Swapping side chains on a minibinder for a calcineurin-like phosphoesterase domain

The target is a calcineurin-like phosphoesterase domain-containing protein from unclassified Candidatus Omnitrophota.

Target sequence: MRYLIFSDIHSNWEAFEVFLDCLRKEKPDKIIFLGDAVGYGADPEKVVNALLELKPFLCAGNHDWAVAGKLSLEYFNPFARDAIEWTRKNISPAAFEFLYSLPLKYEEESFICVHASIFEPYSFHYITNREEAAFNFQFLEKKLCFIGHTHQPEVYVQGENKIFFLKEEEIDIDLRYRYIINVGSIGQPRDRDPRICFCIYDEEKRKISYKRLGYNIIKAQNKILKNKLPPFLAYRLGMGI

Starting minibinder: MDPVLERIKYLLEEIVDNNSIEALFEVFEIVDDNPISKEIMKKIEAAMKKLLENKKKKGDKKFDFLKR

In silico complex, binder last:
């Protein structure tokens, strides 16, 4: 079984259309979206409509629920909040209903998918270090968990007495260990590489591979500026931060 | 003074005075995790714009790094 797992599109149509073209060529057995279809970017309706057509297995991100009124805006920085409020005014009722209906997690036989954290998925806590990973491993009932949220393609490995951190293009899975795998971001990478990021899990080969592809960053930036969203949100795309 | 705001102030000086991309990366990590004021966010935005304009004018090889 080959799984293609992606996250954090953030209303970036130019990034997502490159991803969709790649998806048609990869021909995975299953496609899984880990949330944050919206927020930050200028094309929430296009992204949601493409997800409605694609019908991936999916879960909700914090920006999806914030747009849908299911999460308080008080913990978002002001530019993120401006984008969420703008998005609420710029999506159809159908797109709103899609976001509102997103479940908190998706489970396969051998792995779990959540947007942010295994512990209290509705809280959307970050996993950014080995201590936070160690805490979350206590609640993992499977060998693997795929996450997004931080926009950084990083892997935590639970060994016998220690948590290891990996940041590699390809990772061989050893089922004696357990793994928390962050798939990175399609629409707003934050690992200093502005290219879209997603992963492929080949269950038969026990291998995780990250994919990076360029997209029309300038066009995405111009849409943010044209819609009078905070220019900060446009500037960051070019740097992958 | 709030330690987060003190750190941001220091980093903004590094961005503006020394064109520090590393200071900019750290600022973004802070603002994604913290509900700081819109006034401070606009100062960060202005510093980022200035840094990008300076790098663009000089044809800085650091921007080529972002094309990988």
């Amino acid at each position: 079984m080959r799984y293609l797992i992606f996250s954090d599109i953030h209303s970036n149509w130019e990034a997502f259309e490159v991803f969709l073209d790649c998806l048609r060529k990869e021909k995975p057995d299953k496609i899984i979206f880990l949330g944050d279809a919206v927020g930050y970017g200028a094309d929430p309706e296009k992204v949601v409509n493409a997800l409605l057509e694609l019908k991936p297995f999916l879960c909700a991100g914090n920006h999806d629920w914030a747009v849908a009124g299911k999460l308080s805006l008080e913990y978002f920085n002001p530019f993120a909040r401006d984008a969420i409020e703008w998005t609420r005014k710029n999506i159809s009722p159908a797109a709103f209903e899609f976001l509102y209906s997103l479940p908190l997690k998706y489970e396969e036989e051998s792995f779990i998918c959540v947007h942010a954290s295994i512990f209290e998925p509705y809280s959307f806590h970050y996993i950014t270090n080995r201590e936070e990973a160690a805490f979350n491993f206590q609640f993992l009932e499977k060998k693997l968990c795929f996450i997004g949220h931080t926009h950084q393609p990083e892997v935590y490995v639970q060994g016998e007495n220690k948590i290891f951190f990996l940041k590699e293009e390809e990772i061989d899975i050893d089922l004696r260990y357990r793994y928390i795998i962050n798939v990175g971001s399609i629409g707003q990478p934050r690992d200093r590489d502005p290219r879209i990021c997603f992963c492929i899990y080949d269950e038969e080969k026990r291998k995780i591979s990250y994919k990076r592809l360029g997209y029309n960053i300038i066009k995405a930036q111009n849409k943010i500026l044209k819609n009078k969203l905070p220019p900060f949100l446009a500037y960051r795309l070019g740097m992958g931060i | 003074m709030d330690p987060v705001l003190e750190r941001i102030k220091y980093l903004l000086e590094e961005i503006v005075d020394n064109n520090s991309i590393e200071a900019l990366f750290e600022v973004f990590e802070i603002v994604d995790d913290n509900p700081i004021s819109k006034e401070i966010m606009k100062k960060i935005e202005a510093a980022m714009k200035k840094l990008l304009e300076n790098k663009k004018k000089k044809g800085d090889k650091k921007f080529d790094f972002l094309k990988r």

Every structure and every effect on binding described here comes from a computer prediction, with nothing measured.

The first step, K38Y in the binder's third helix, is predicted to be advantageous. The lysine lies against the target's P78 and forms a salt bridge with D82. Tyrosine keeps P78, trades the salt bridge for a hydrogen bond to D82, and also reaches F79. It probably suits this spot because its ring can cover nonpolar surface while its hydroxyl meets the acid. This design becomes the baseline.

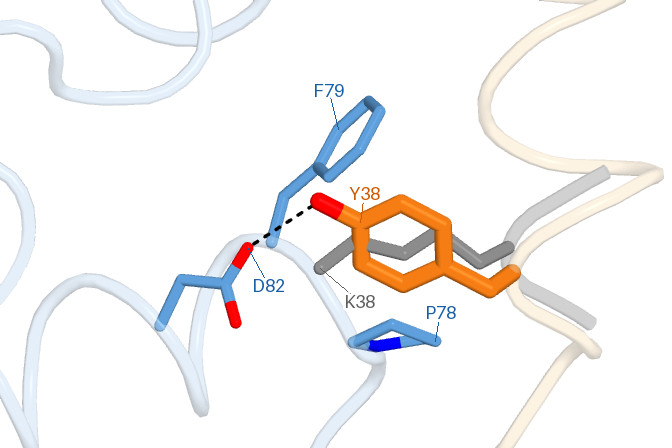
K38Y beside the target's P78, F79 and D82, with the old side chain in gray, the new one in orange and target residues in blue. Here and below, any dashes link polar atoms that lie close in one sampled model; the text goes by what most predictions agree on, which may be fewer bonds.

Next comes L24V+F25K, in the second helix, and the predicted effect is negative. Valine retains the leucine's contacts with the target's M239 and I241. The lysine stays against the target's R192 but loses the phenylalanine's contact with I241. Placing a positive charge beside an arginine is a plausible cause, although the swaps are not tested separately. The baseline stays.

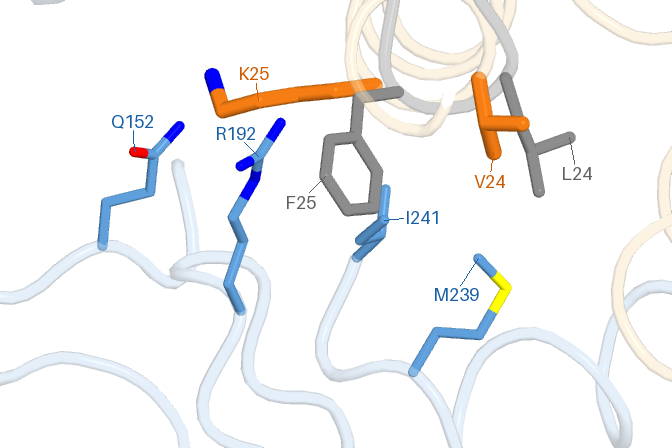
L24V+F25K with the target's Q152, R192, M239 and I241.

F28A+M48L is superior by the score. The binder's F28 rests on the target's F232, R236 and I241, of which alanine keeps only I241. At position 48, leucine holds on to Y235 and exchanges R236 for F232, while the binder's M41 and I44 lose touch with F232. The lost contacts do not explain the gain. Smaller side chains that favor a helix may let the binder settle more comfortably, but neither swap can take the credit alone. Both enter the baseline.

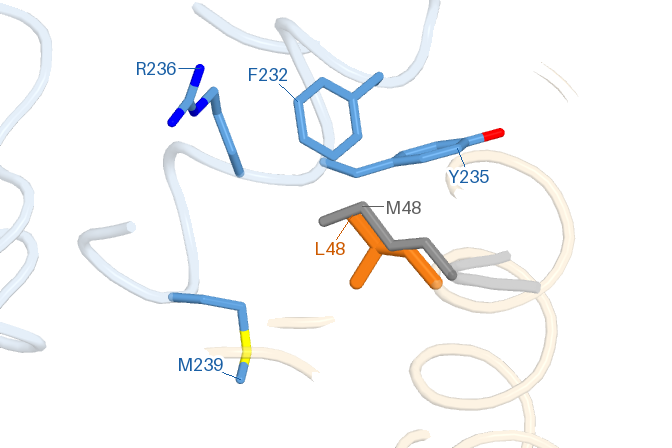
M48L with the target's F232, Y235, R236 and M239.

With E45D+K49R, the predicted effect is negative. The binder's E45, in the third helix, lies along the target's F79, P231, F232 and Y235 and hydrogen bonds to the backbone of F232. The shorter aspartate preserves that bond but packs only against P231. At position 49, the lysine's contact with Y235 gives way to an arginine that just grazes P231 and Y235. Thinner packing at either position could be responsible, and neither swap is kept.

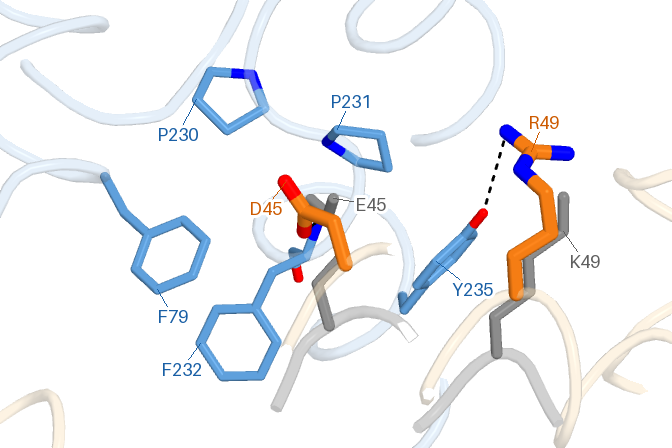
E45D+K49R with the target's F79, P230, P231, F232 and Y235.

K42L+K61M is predicted to be tolerated, with no clear change. Leucine at binder position 42 leans on the target's F79 just as the lysine's carbon chain does. Position 61, in a loop, goes from no lasting contact to a faint brush with the target's I218. The added hydrophobicity finds little new to cover, and the baseline is unchanged.

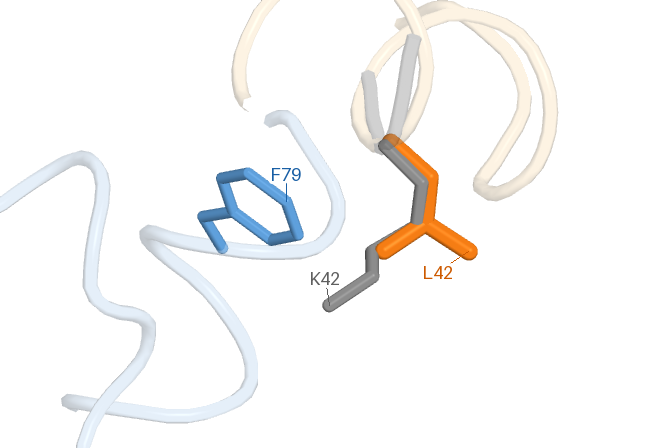
K42L beside the target's F79.

The pair F25Y+E45D is inferior by the score. Tyrosine keeps the target's R192 and I241 and adds M239, though the neighboring binder residue L24 loses I241. Aspartate again retains the backbone hydrogen bond while giving up packing on F79, F232 and Y235. Since E45D appears in both this step and an earlier unfavorable one, its shorter reach is the likelier cause. The pair is dropped.

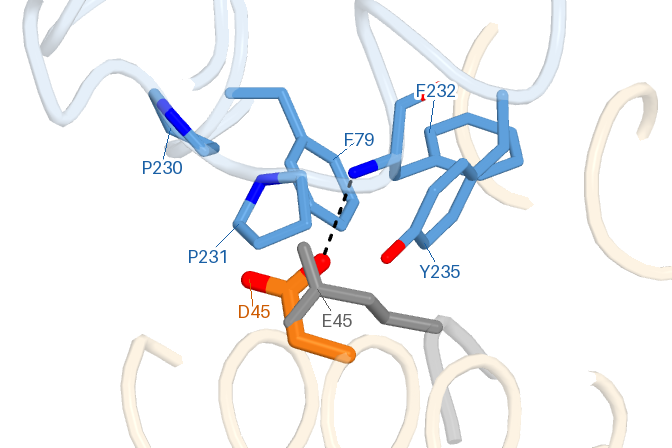
E45D with the target's F79, P230, P231, F232 and Y235.

K67E leaves the score about where it is. This loop position near the binder's C terminus has no stable contact with the target in either form, which may be why reversing its charge matters so little. The baseline keeps its lysine.

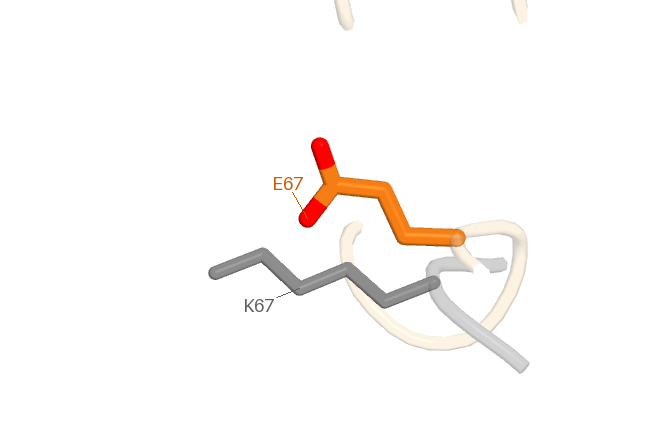
K67E, with no target residue near enough to be drawn.

Y38F, which removes only a hydroxyl, is predicted to be damaging. The baseline's tyrosine sits on the target's P78 and F79, whereas phenylalanine hardly reaches P78. The binder's K42 also loses F79, and its E45 no longer packs against F232. The hydroxyl may help position the ring, perhaps through the hydrogen bond to the target's D82, although that bond does not appear in every model containing Y38. Tyrosine stays.

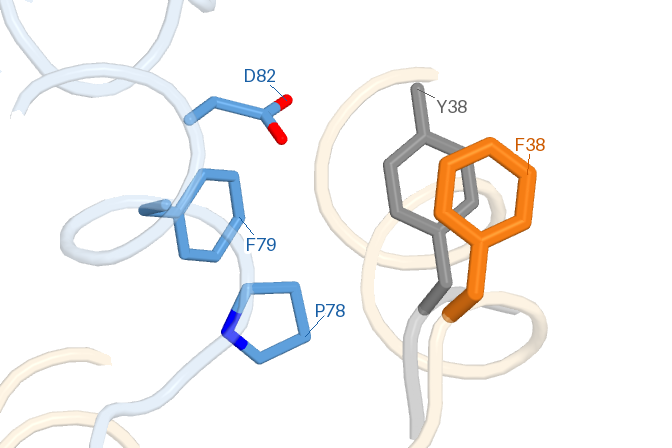
Y38F with the target's P78, F79 and D82.

For F25I+E45L+K62R, the predicted effect is negative. Isoleucine meets the same target residues as the phenylalanine, R192 and I241, and loop position 62 loses only a marginal contact with the target's G238. The larger change is at 45, where leucine touches F79 alone and has no side-chain oxygen to accept a hydrogen bond from the F232 backbone. That loss is the most plausible explanation, and none of these swaps is carried forward.

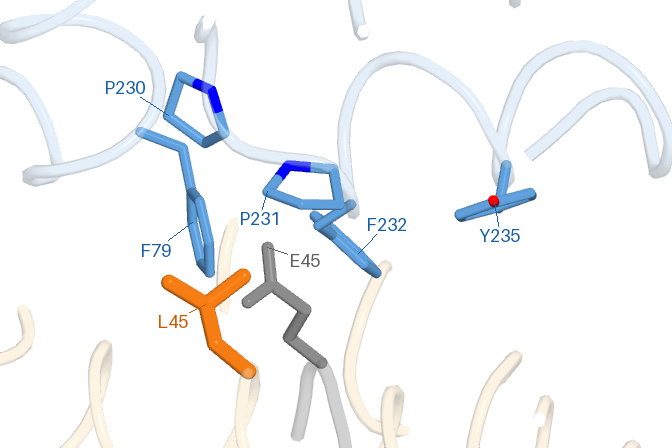
E45L with the target's F79, P230, P231, F232 and Y235.

E45L+F63L is far inferior by the score. Here the leucine at 45 packs against the target's P231, F232 and Y235, but the backbone hydrogen bond is again absent, suggesting that nonpolar contact cannot replace it. In the binder's C-terminal loop, F63 rests on the target's M239, and leucine there makes no lasting contact. Both losses may contribute to the size of the drop. The baseline holds.

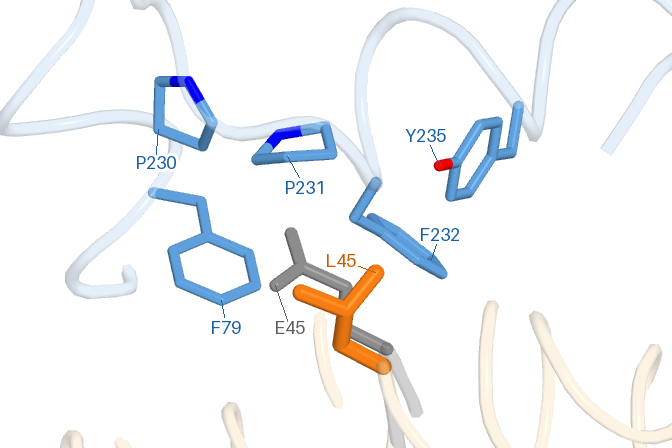
E45L, from the pair E45L+F63L, with the target's F79, P230, P231, F232 and Y235.

I21E+F25V+P35I is predicted to be advantageous. Glutamate at 21, in the second helix, lies against the target's M239, which the isoleucine only skims. Valine at 25 maintains the contacts with R192 and I241, so an aromatic ring appears unnecessary there. Isoleucine at loop position 35 reaches the target's Y75, where proline has no lasting contact. The binder's L24 also shifts from I241 to F232 and Y235, and its A28 gains F232. The wider coverage may explain the improvement, though the swaps cannot be credited individually. All three join the baseline.

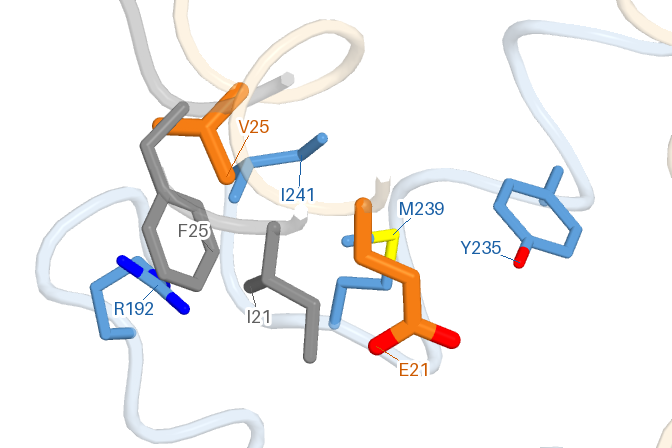
I21E and F25V with the target's R192, Y235, M239 and I241.

The predicted effect of D17E+L24F+I30L is neutral. Binder positions 17 and 30, in the first and second helices, make no stable target contact before or after. Phenylalanine at 24 keeps the target's F232 and Y235 and adds I241, yet the extra contact brings no clear gain. The swaps are set aside.

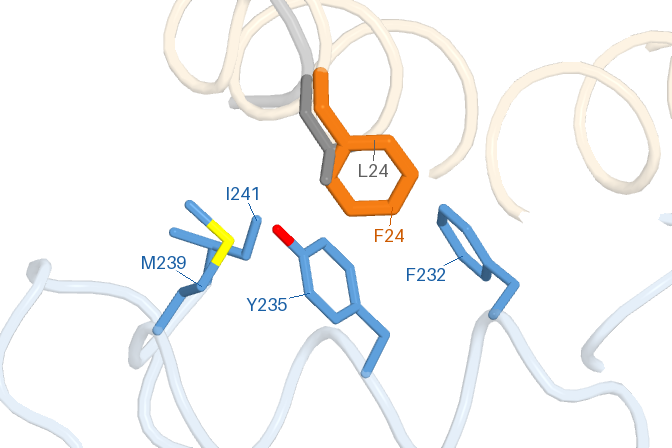
L24F with the target's F232, Y235, M239 and I241.

On its own, L24F is likewise predicted to be tolerated. The ring extends from the target's F232 and Y235 to M239 and I241, and the binder's V31 and L51 pick up F232 and Y235, respectively. With the score essentially level, this hydrophobic patch seems to be served as well by leucine, which remains in the baseline.

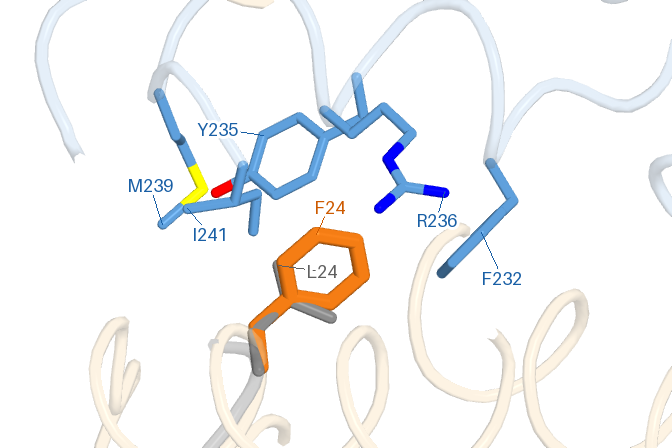
L24F as a single swap, with the target's F232, Y235, R236, M239 and I241.

L24Y is inferior by the score. Tyrosine covers the target's F232, Y235 and M239, much as phenylalanine does, but misses I241. Its hydroxyl shows no hydrogen bond, so it may be paying the cost of shedding water without finding a partner. The same group that appears useful at binder position 38 seems unwelcome here, and L24 is retained.

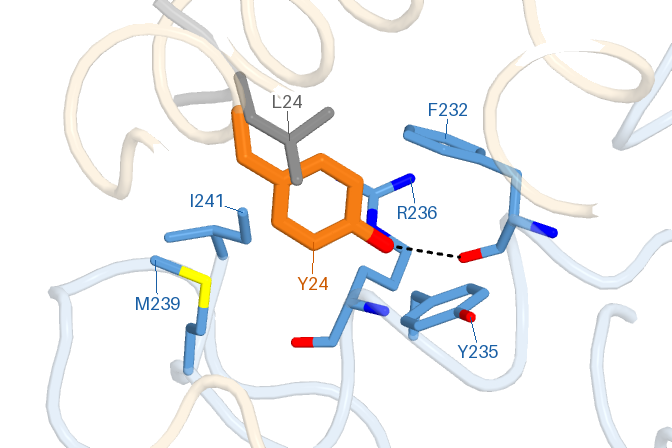
L24Y with the target's F232, Y235, R236, M239 and I241.

V25T+E45P is predicted to be severely damaging. The model cannot place this binder on the target with confidence, so its contacts cannot be read. Threonine puts a polar group where valine meets the target's R192 and I241. Proline removes the glutamate's hydrogen bond to the F232 backbone and is liable to distort the third helix. The proline is the stronger suspect on chemical grounds, and both swaps are discarded.

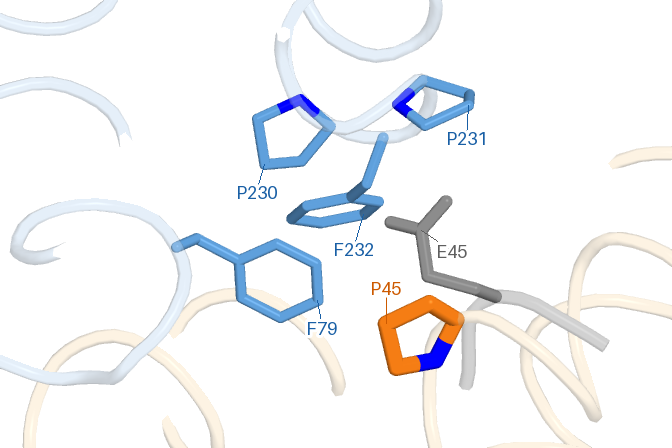
E45P, laid onto the baseline's pose, with the target's F79, P230, P231 and F232.

The best design overall carries I21E+F25V+F28A+P35I+K38Y+M48L. It is far superior to the starting design by the score, and its interface is predicted with confidence.

Final minibinder: MDPVLERIKYLLEEIVDNNSEEALVEVAEIVDDNIISYEIMKKIEAALKKLLENKKKKGDKKFDFLKR

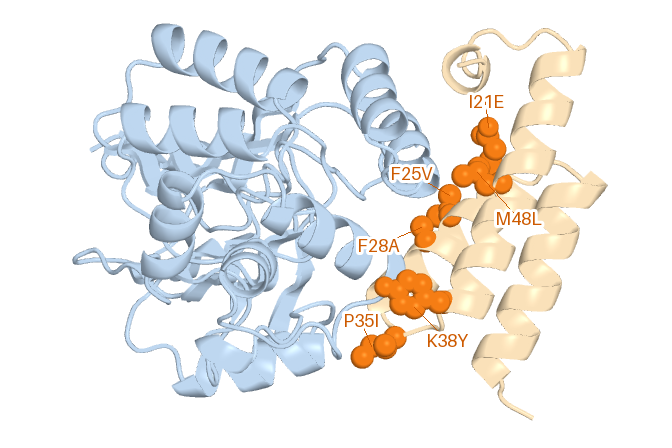
The final complex, with the target in pale blue, the binder in pale orange and side chains that differ from the start as orange spheres.

The predictions favor a binder that covers the target's F232, Y235, M239 and I241 with nonpolar side chains of modest size: leucine at 24, where phenylalanine does as well, valine at 25, alanine at 28 and leucine at 48. Around the target's Y75, P78 and F79, they favor isoleucine at 35 and tyrosine at 38, whose hydroxyl can reach D82. Glutamate appears important at 45, being long enough to pack while hydrogen bonding to the F232 backbone. Every variant replacing it scores worse, though always alongside other swaps.

The final model also has the binder's E21 against the target's M239, its F63 against Y235, and its D32 in salt bridges with R190 and R236, a pairing no step tests. The swaps to avoid, by these predictions, are those that remove the hydroxyl at 38, put tyrosine at 24, or shorten, uncharge or kink position 45, and probably those that set a positive charge beside the target's R192.